# Reading a nanobody interface through its substitutions

The surface covered by this binder is built mainly from beta strands, with a proline-containing loop and part of a helix alongside. It mixes small nonpolar patches with exposed arginines and glutamates. It belongs to a bacterial SCP orthologue domain-containing protein from Actinomycetes, and the binder is a 115-residue nanobody.

Target sequence, possibly one domain of the protein: MFKPSPKVVAALRGRIDDASLDAELARKRPDLTSLLLRVARDEDGDLGRELTAAVCRAGCALLGERHPGASIEVRVPPFAAVQIGFGSGPRHTRGTPPNVVEFEPQTFIDLAVGRTAWAAAPKRASGVHADEAEAAFPLT

Starting nanobody: QVQLQESGGGLVQAGGSLRLSCAVSGISVSIAFMYWYRQAPGKQRELVAIIFSDGYTEYADSAKGRFTISRDNTKNTVYLQMDNLKPEDTAVYYCNAARNFRDYWGQGTQVTVSS

Predicted complex (target, then binder):
């Protein structure tokens, strides 16, 4: 879930139709996740820092909602991280390296919207269960 | 060499406040993801709060509205302000830094909240 903020709303104006944005903002519990992912999918170009951060945070929040757990951490420096799980692998404990996968922001966005396959995505990963995160993509 | 040292724990009455500090050397807190975790006896370690390298913050549901993570880049220190403390907050609190696939942990500081 990604709650609206003035900065993110302002950044979305001019990139999506006002009717779609206004309809979402009028909802009882506005959630910009779908609009952010749609903009990211439809605009294969520079979203700017504000929308890039928002898409990374919304994408990570969605991963955590769909796959609650603490066995894998997805990191998207400098903006976002989330812990997720698929019912397998050890939880992080003292002295045990965590399962971590790390993406640059644009790579994470490309995975999330289906522009890049997991195998082709530049990433850094550690831990025997880190690649289980592949099952969570794309988000759209 | 990266080192993290927590301080500020102790015994406090329910409803009270504490401020935890995590002094960091060997890495800048402005370029790492900085975390507070806690672990109560017999329980799994749980995430409490994050401050990302761009300064954005997130909290576990149990901490929202009562705890505030912050940092001071000039002192290279991360804080956890804990208000309206409850006996359920009793735990060892750990500072953690993540950067470049390396996780760095402090030794922990004990927080005990009496009823």
């Amino acid at each position: 879930m990604f709650k609206p903020s003035p900065k993110v709303v302002a950044a979305l104006r001019g990139r999506i139709d006002d009717a779609s944005l206004d309809a979402e903002l009028a909802r009882k519990r506005p959630d910009l996740t779908s609009l952010l992912l749609r903009v990211a999918r439809d605009e294969d170009g520079d979203l700017g820092r504000e929308l890039t951060a928002a898409v990374c945070r919304a994408g990570c929040a969605l991963l955590g909602e769909r796959h609650p757990g603490a066995s894998i951490e997805v990191r998207v420096p400098p903006f976002a991280a989330v812990q997720i799980g698929f019912g397998s692998g050890p939880r992080h404990t003292r002295g045990t390296p965590p399962n971590v996968v790390e993406f640059e922001p644009q790579t994470f966005i490309d995975l999330a919207v289906g522009r890049t396959a997991w195998a082709a995505a530049p990433k850094r990963a550690s831990g025997v269960h880190a690649d289980e995160a592949e099952a969570a993509f794309p988000l759209t | 060499q990266v080192q993290l040292q927590e301080s500020g724990g102790g015994l406090v009455q329910a409803g009270g406040s504490l401020r935890l500090s995590c002094a960091v050397s060997g890495i800048s807190v402005s370029i790492a993801f900085m975390y507070w975790y806690r672990q109560a006896p017999g329980k799994q370690r749980e995430l409490v709060a994050i401050i990302f390298s761009d300064g954005y913050t997130e909290y576990a549901d149990s901490a929202k509205g009562r705890f505030t993570i912050s940092r001071d880049n000039t002192k290279n220190t991360v804080y956890l302000q804990m208000d309206n403390l409850k006996p359920e907050d009793t735990a060892v609190y750990y500072c953690n830094a993540a950067r470049n696939f390396r996780d760095y942990w402090g030794q922990g500081t004990q927080v005990t909240v009496s009823s």

Every structure and binding effect described here is a prediction, and nothing has been measured. Residues are numbered sequentially along each chain, without an antibody numbering scheme.

At the start, the binder's CDR1 and CDR2 loops cover target residues P77 to A81 and reach target R57, E73 and R75. CDR3 meets target R75, V100, E102 and R124 to S126, while the framework touches target Q83 and R91. Each round makes substitutions in the running best and is compared with it.

## Round 1: F33E

Binder F33, in CDR1, rests against target R75, P77, P78, A80 and A81. Replacing it with glutamate is strongly disfavored by the calculation, and the binder can no longer be placed reliably. In this arrangement, a carboxylate is probably a poor replacement for a ring covering prolines and alanines. The starting design remains the running best.

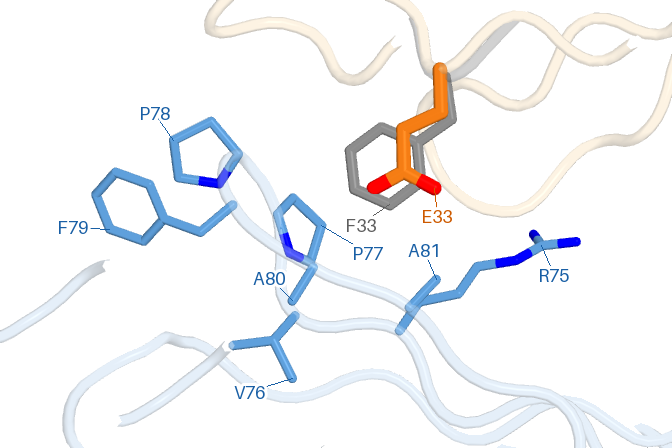
F33E overlaid on the earlier pose near target R75, P77, P78, A80 and A81, with the old side chain gray, the new one orange and target residues blue. Here and below, any dashes link polar atoms that lie close in one sampled model; the description keeps to bonds found in a majority of the models.

## Round 2: M34N

Binder M34, also in CDR1, makes no lasting contact with the target. With asparagine here the modelled interface improves, and M34N enters the running best. N34 does not reach the target either, but binder R45 now leans against target R94. The effect may be indirect, perhaps through the way CDR1 is held, although the contacts do not establish this.

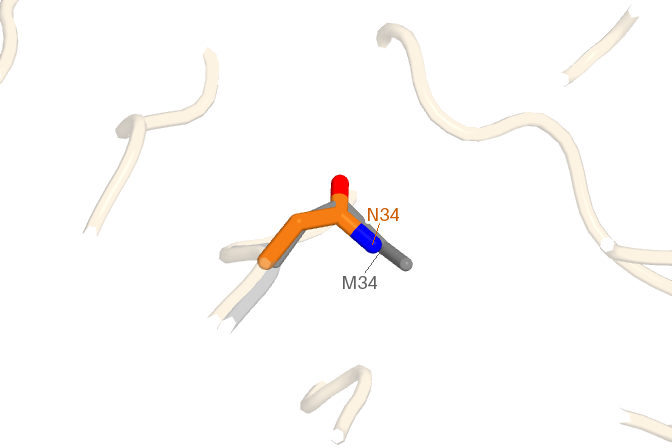
M34N, with no target residue close enough to be drawn.

## Round 3: E58M

In CDR2, binder E58 only grazes target A81. Methionine at this position is computed to be unfavorable and is not kept. It brushes A81 just as lightly, so the contacts offer no explanation for the decline.

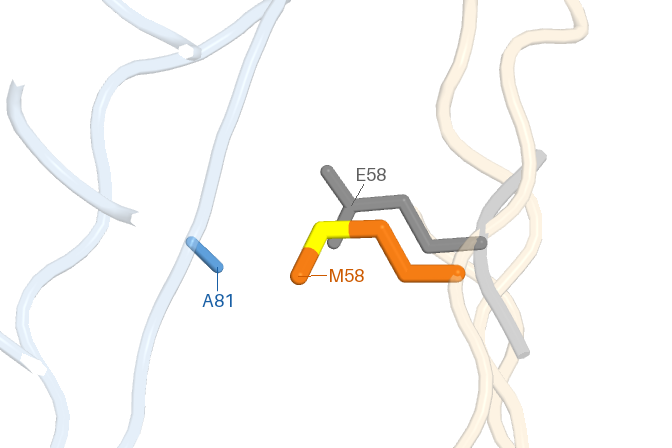
E58M beside target A81.

## Round 4: Y35D and S53P

Binder Y35 lies against target E73 and hydrogen-bonds to it, while binder S53 sits against target P78. The double substitution is far inferior by the score and is discarded. No dependable binding arrangement emerges. Aspartate would put a negative charge near E73, and proline could distort CDR2, but their effects cannot be separated.

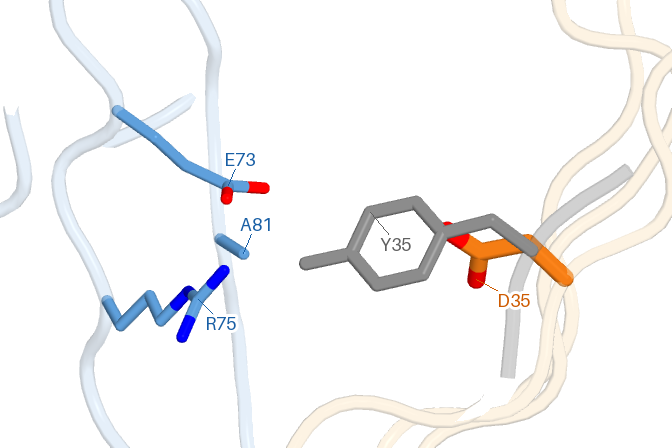
Y35D near target E73, R75 and A81.

## Round 5: F52W and Y56A

Both positions are aromatic residues of CDR2: F52 covers target F79, A80 and A81, and Y56 lies against target R57. Changing them together is predicted to impair binding severely, so the running best stands. The binder's position becomes uncertain. Tryptophan may be too bulky for its site, alanine may leave R57 uncovered, or both.

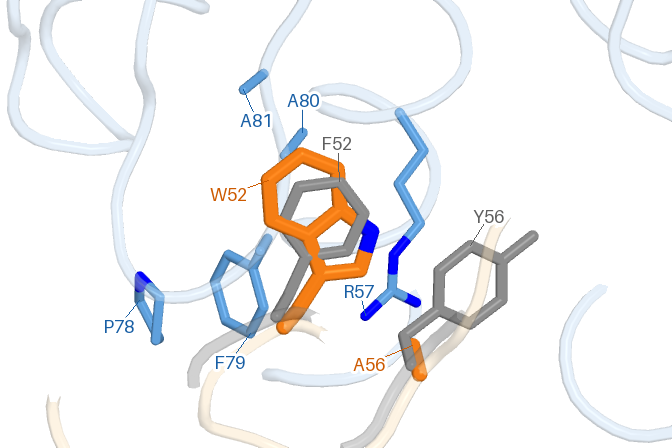
F52W and Y56A overlaid on the earlier pose near target R57, P78, F79, A80 and A81.

## Round 6: F33E and N100D

Binder F33 still covers target R75 and the proline and alanine patch, while binder N100, in CDR3, just reaches target R124. The modelled interface deteriorates sharply, and neither substitution is kept. Although aspartate could in principle pair with R124, no trustworthy complex appears. The result resembles that of F33E alone, so it says little about N100D.

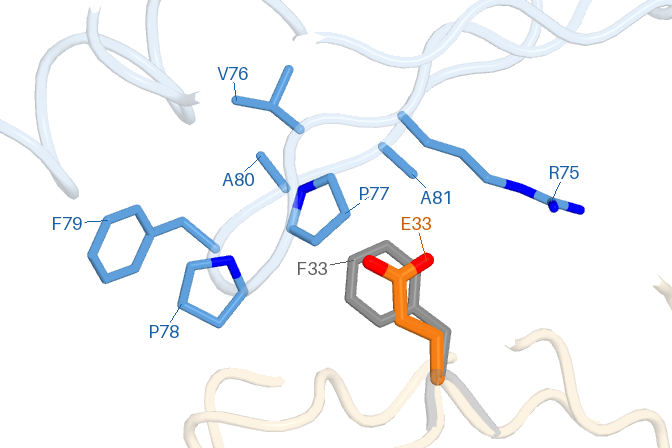
F33E overlaid on the earlier pose near target R75, P77, P78, A80 and A81.

## Round 7: F33E and E58M

This round replaces both the F33 ring, which lies over target R75, P77, P78, A80 and A81, and binder E58, at the fringe of A81. The pair is favored by the calculation, and both substitutions join M34N in the running best.

The binder shifts on the target. Its E33 only skims target P77 and P78, while its M58 settles against target A80. Binder Y35 leaves target E73 and lies along target R75, and binder Y37 gives up its hydrogen bond to target Q83 to contact and hydrogen-bond with E73.

Each substitution was unfavorable in its earlier settings, so the gain appears to belong to the combination. Plausibly, removing the ring permits a new placement, and methionine supports it by covering some of the same nonpolar surface.

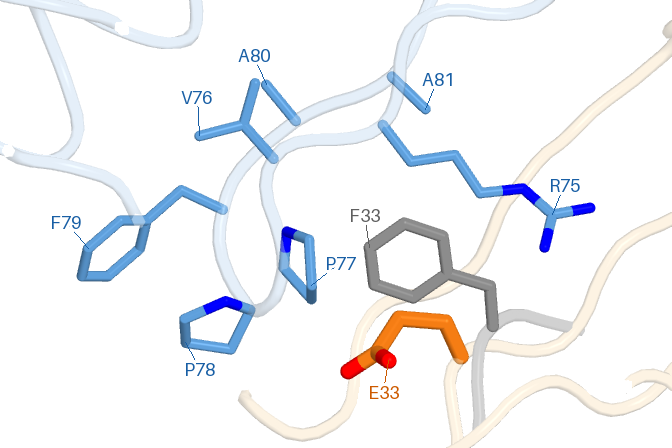
F33E near target R75, P77, P78, A80 and A81.

## Round 8: Y56R

Binder Y56 lies against R57 on the target's helix. Arginine in its place is computed to be highly unfavorable, and tyrosine stays. The calculation finds no convincing placement for the variant. A likely reason is that an aromatic ring, a good partner for arginine, gives way to a second positive charge.

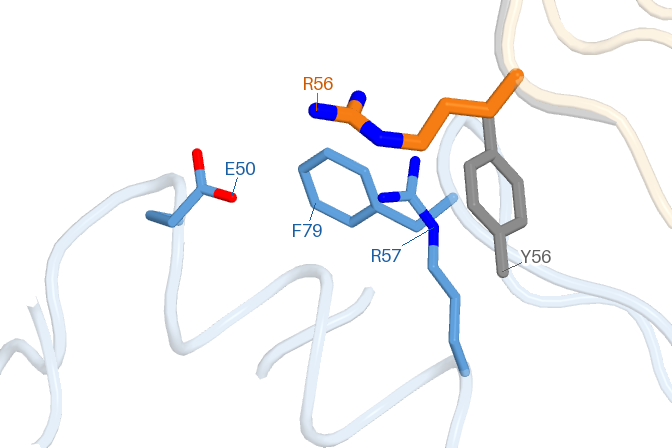
Y56R overlaid on the earlier pose near target E50, R57 and F79.

## Round 9: D103Q

In CDR3, binder D103 forms a salt bridge with target R75. The glutamine variant is much inferior by the score and is dropped. Q103 still touches and hydrogen-bonds to R75, but it carries no charge. Binder Y35 also loses its hydrogen bond to R75, and binder F101 loses contact with target A125 and S126. The salt bridge therefore seems to organize the interface around it.

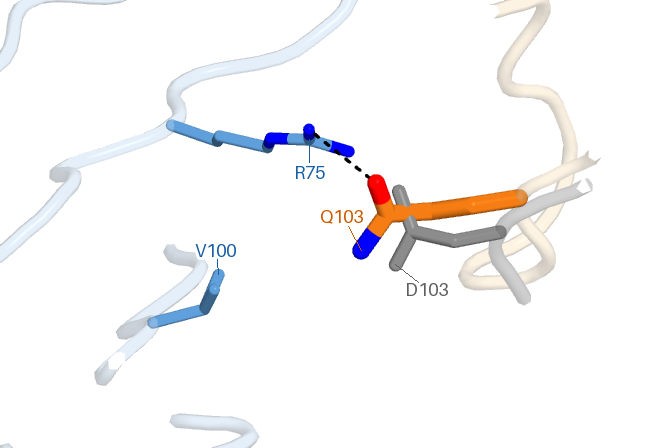
D103Q near target R75 and V100.

## Round 10: R102K and D103Q

Binder R102 has no persistent target contact, and its neighbor D103 pairs with target R75. Together these substitutions are predicted to impair binding greatly, leaving the running best unchanged.

The binder moves, with Q103 now only brushing target R13 and D22, and K102 still without a partner. Binder Y35 loses its hydrogen bond to target R75, binder M58 leaves target A80, and binder F101 leaves target S126. D103Q alone already causes a large decline, so all we learn about lysine is that it does not compensate.

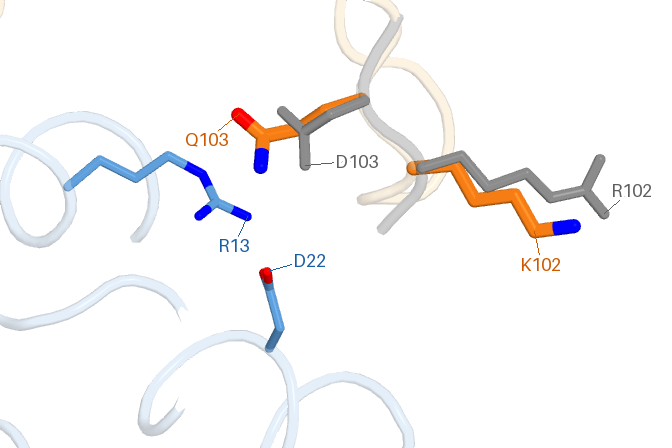
D103Q and R102K near target R13 and D22, with the old binder laid onto the new pose.

## Round 11: Y56D

Aspartate now replaces the binder tyrosine that rests against target R57. The calculation strongly disfavors it, and Y56 is retained. Again the binder has no well-defined position. Since both positive and negative replacements fare badly, the broad ring probably matters more here than charge complementarity. Binder D54 already offers R57 an acidic partner.

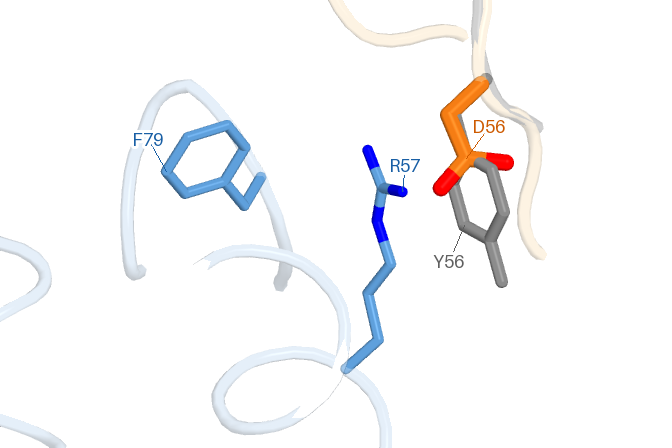
Y56D overlaid on the earlier pose near target R57 and F79.

## Round 12: D103E

This substitution keeps the charge of binder D103, the salt-bridge partner of target R75, and lengthens the side chain by one methylene. The modelled interface deteriorates drastically, so aspartate stays. No reliable complex is obtained. Glutamate and glutamine are both longer than aspartate, which suggests that the site needs a short reach and that charge alone is insufficient.

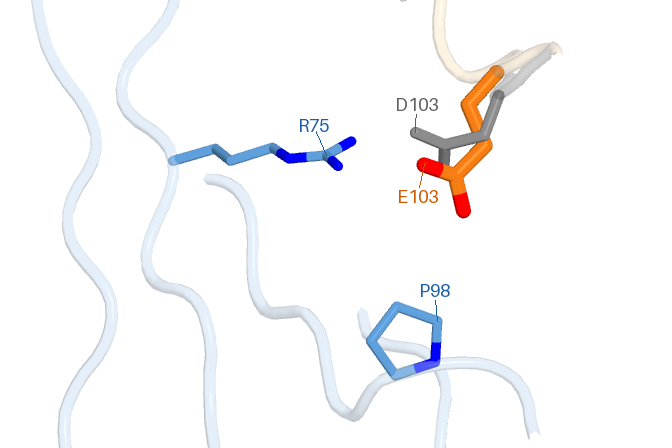
D103E overlaid on the earlier pose near target R75 and P98.

## Round 13: Y35N

In the running best, binder Y35 lies along target R75 and hydrogen-bonds to it. Asparagine is computed to be very unfavorable and is not adopted. The binder's placement becomes doubtful. Asparagine can form hydrogen bonds, but it presumably lacks the reach and flat surface that tyrosine presents to the arginine.

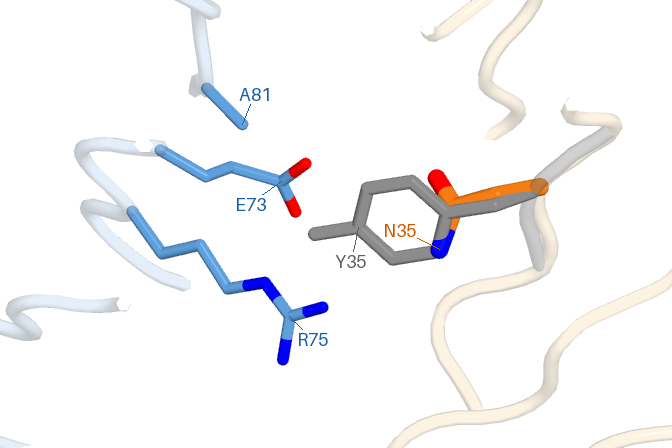
Y35N overlaid on the earlier pose near target E73, R75 and A81.

## Round 14: N96H

Binder N96, at the base of CDR3, has no regular contact with the target. With histidine, the design is far inferior by the score, and the running best holds. H96 makes marginal contact with target R75, while binder Y35 loses both its packing and its hydrogen bond there. The larger side chain may crowd that pairing.

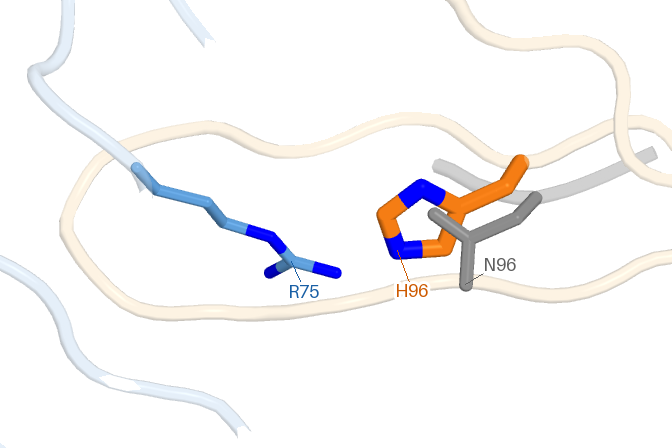
N96H beside target R75.

## Round 15: Y35F and I50R

Binder Y35 contacts and hydrogen-bonds to target R75, and binder I50, in CDR2, rests on target A81. This pair is predicted to impair binding heavily and is set aside.

F35 only grazes target E73, R75 and A81. R50 stays against A81 and adds a hydrogen bond to its backbone, which evidently does not compensate. The missing tyrosine hydroxyl, the new positive charge near R75, or both could be responsible.

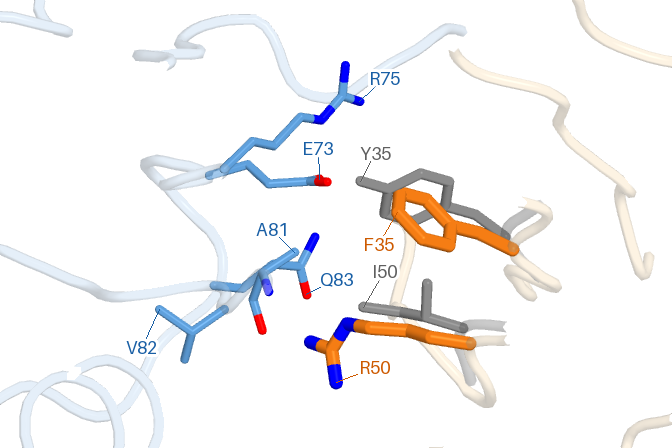
Y35F and I50R near target E73, R75, A81, V82 and Q83.

## What this target wants from a binder

The best design overall comes from round 7 and carries F33E, M34N and E58M. It is far superior to the start by the score, and its interface is predicted with confidence.

Final nanobody: QVQLQESGGGLVQAGGSLRLSCAVSGISVSIAENYWYRQAPGKQRELVAIIFSDGYTMYADSAKGRFTISRDNTKNTVYLQMDNLKPEDTAVYYCNAARNFRDYWGQGTQVTVSS

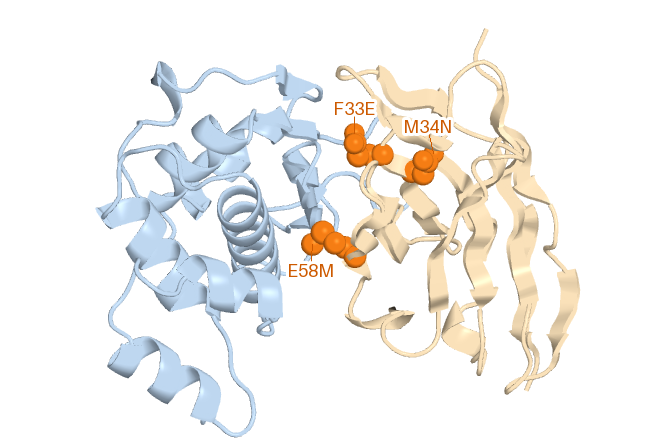
The final complex, with the target pale blue, the binder pale orange and side chains that differ from the start as orange spheres.

The predictions favor a closely fitted set of partners around target R75: a short acid at binder position 103, tyrosine at 35, and room left by a small residue at 96. Binder Y37 hydrogen-bonds to both R75 and target E73. Target R57 likewise has an acid and an aromatic ring as partners, binder D54 and Y56.

Between these arginines, target P78 to A81 is covered by the nonpolar binder residues I50, F52 and M58. Binder F101 covers target E102 and R124 to S126, and the backbone of binder R45 and L47 hydrogen-bonds to target Q83. These contacts appear in the model, but most are not tested individually.

The calculations argue against charge in place of the ring at binder position 56, a longer side chain at 103, a small polar residue at 35, and added bulk at 96. They favor asparagine at 34, for no clear reason from the contacts, and they favor glutamate at 33 and methionine at 58 only when the two come together.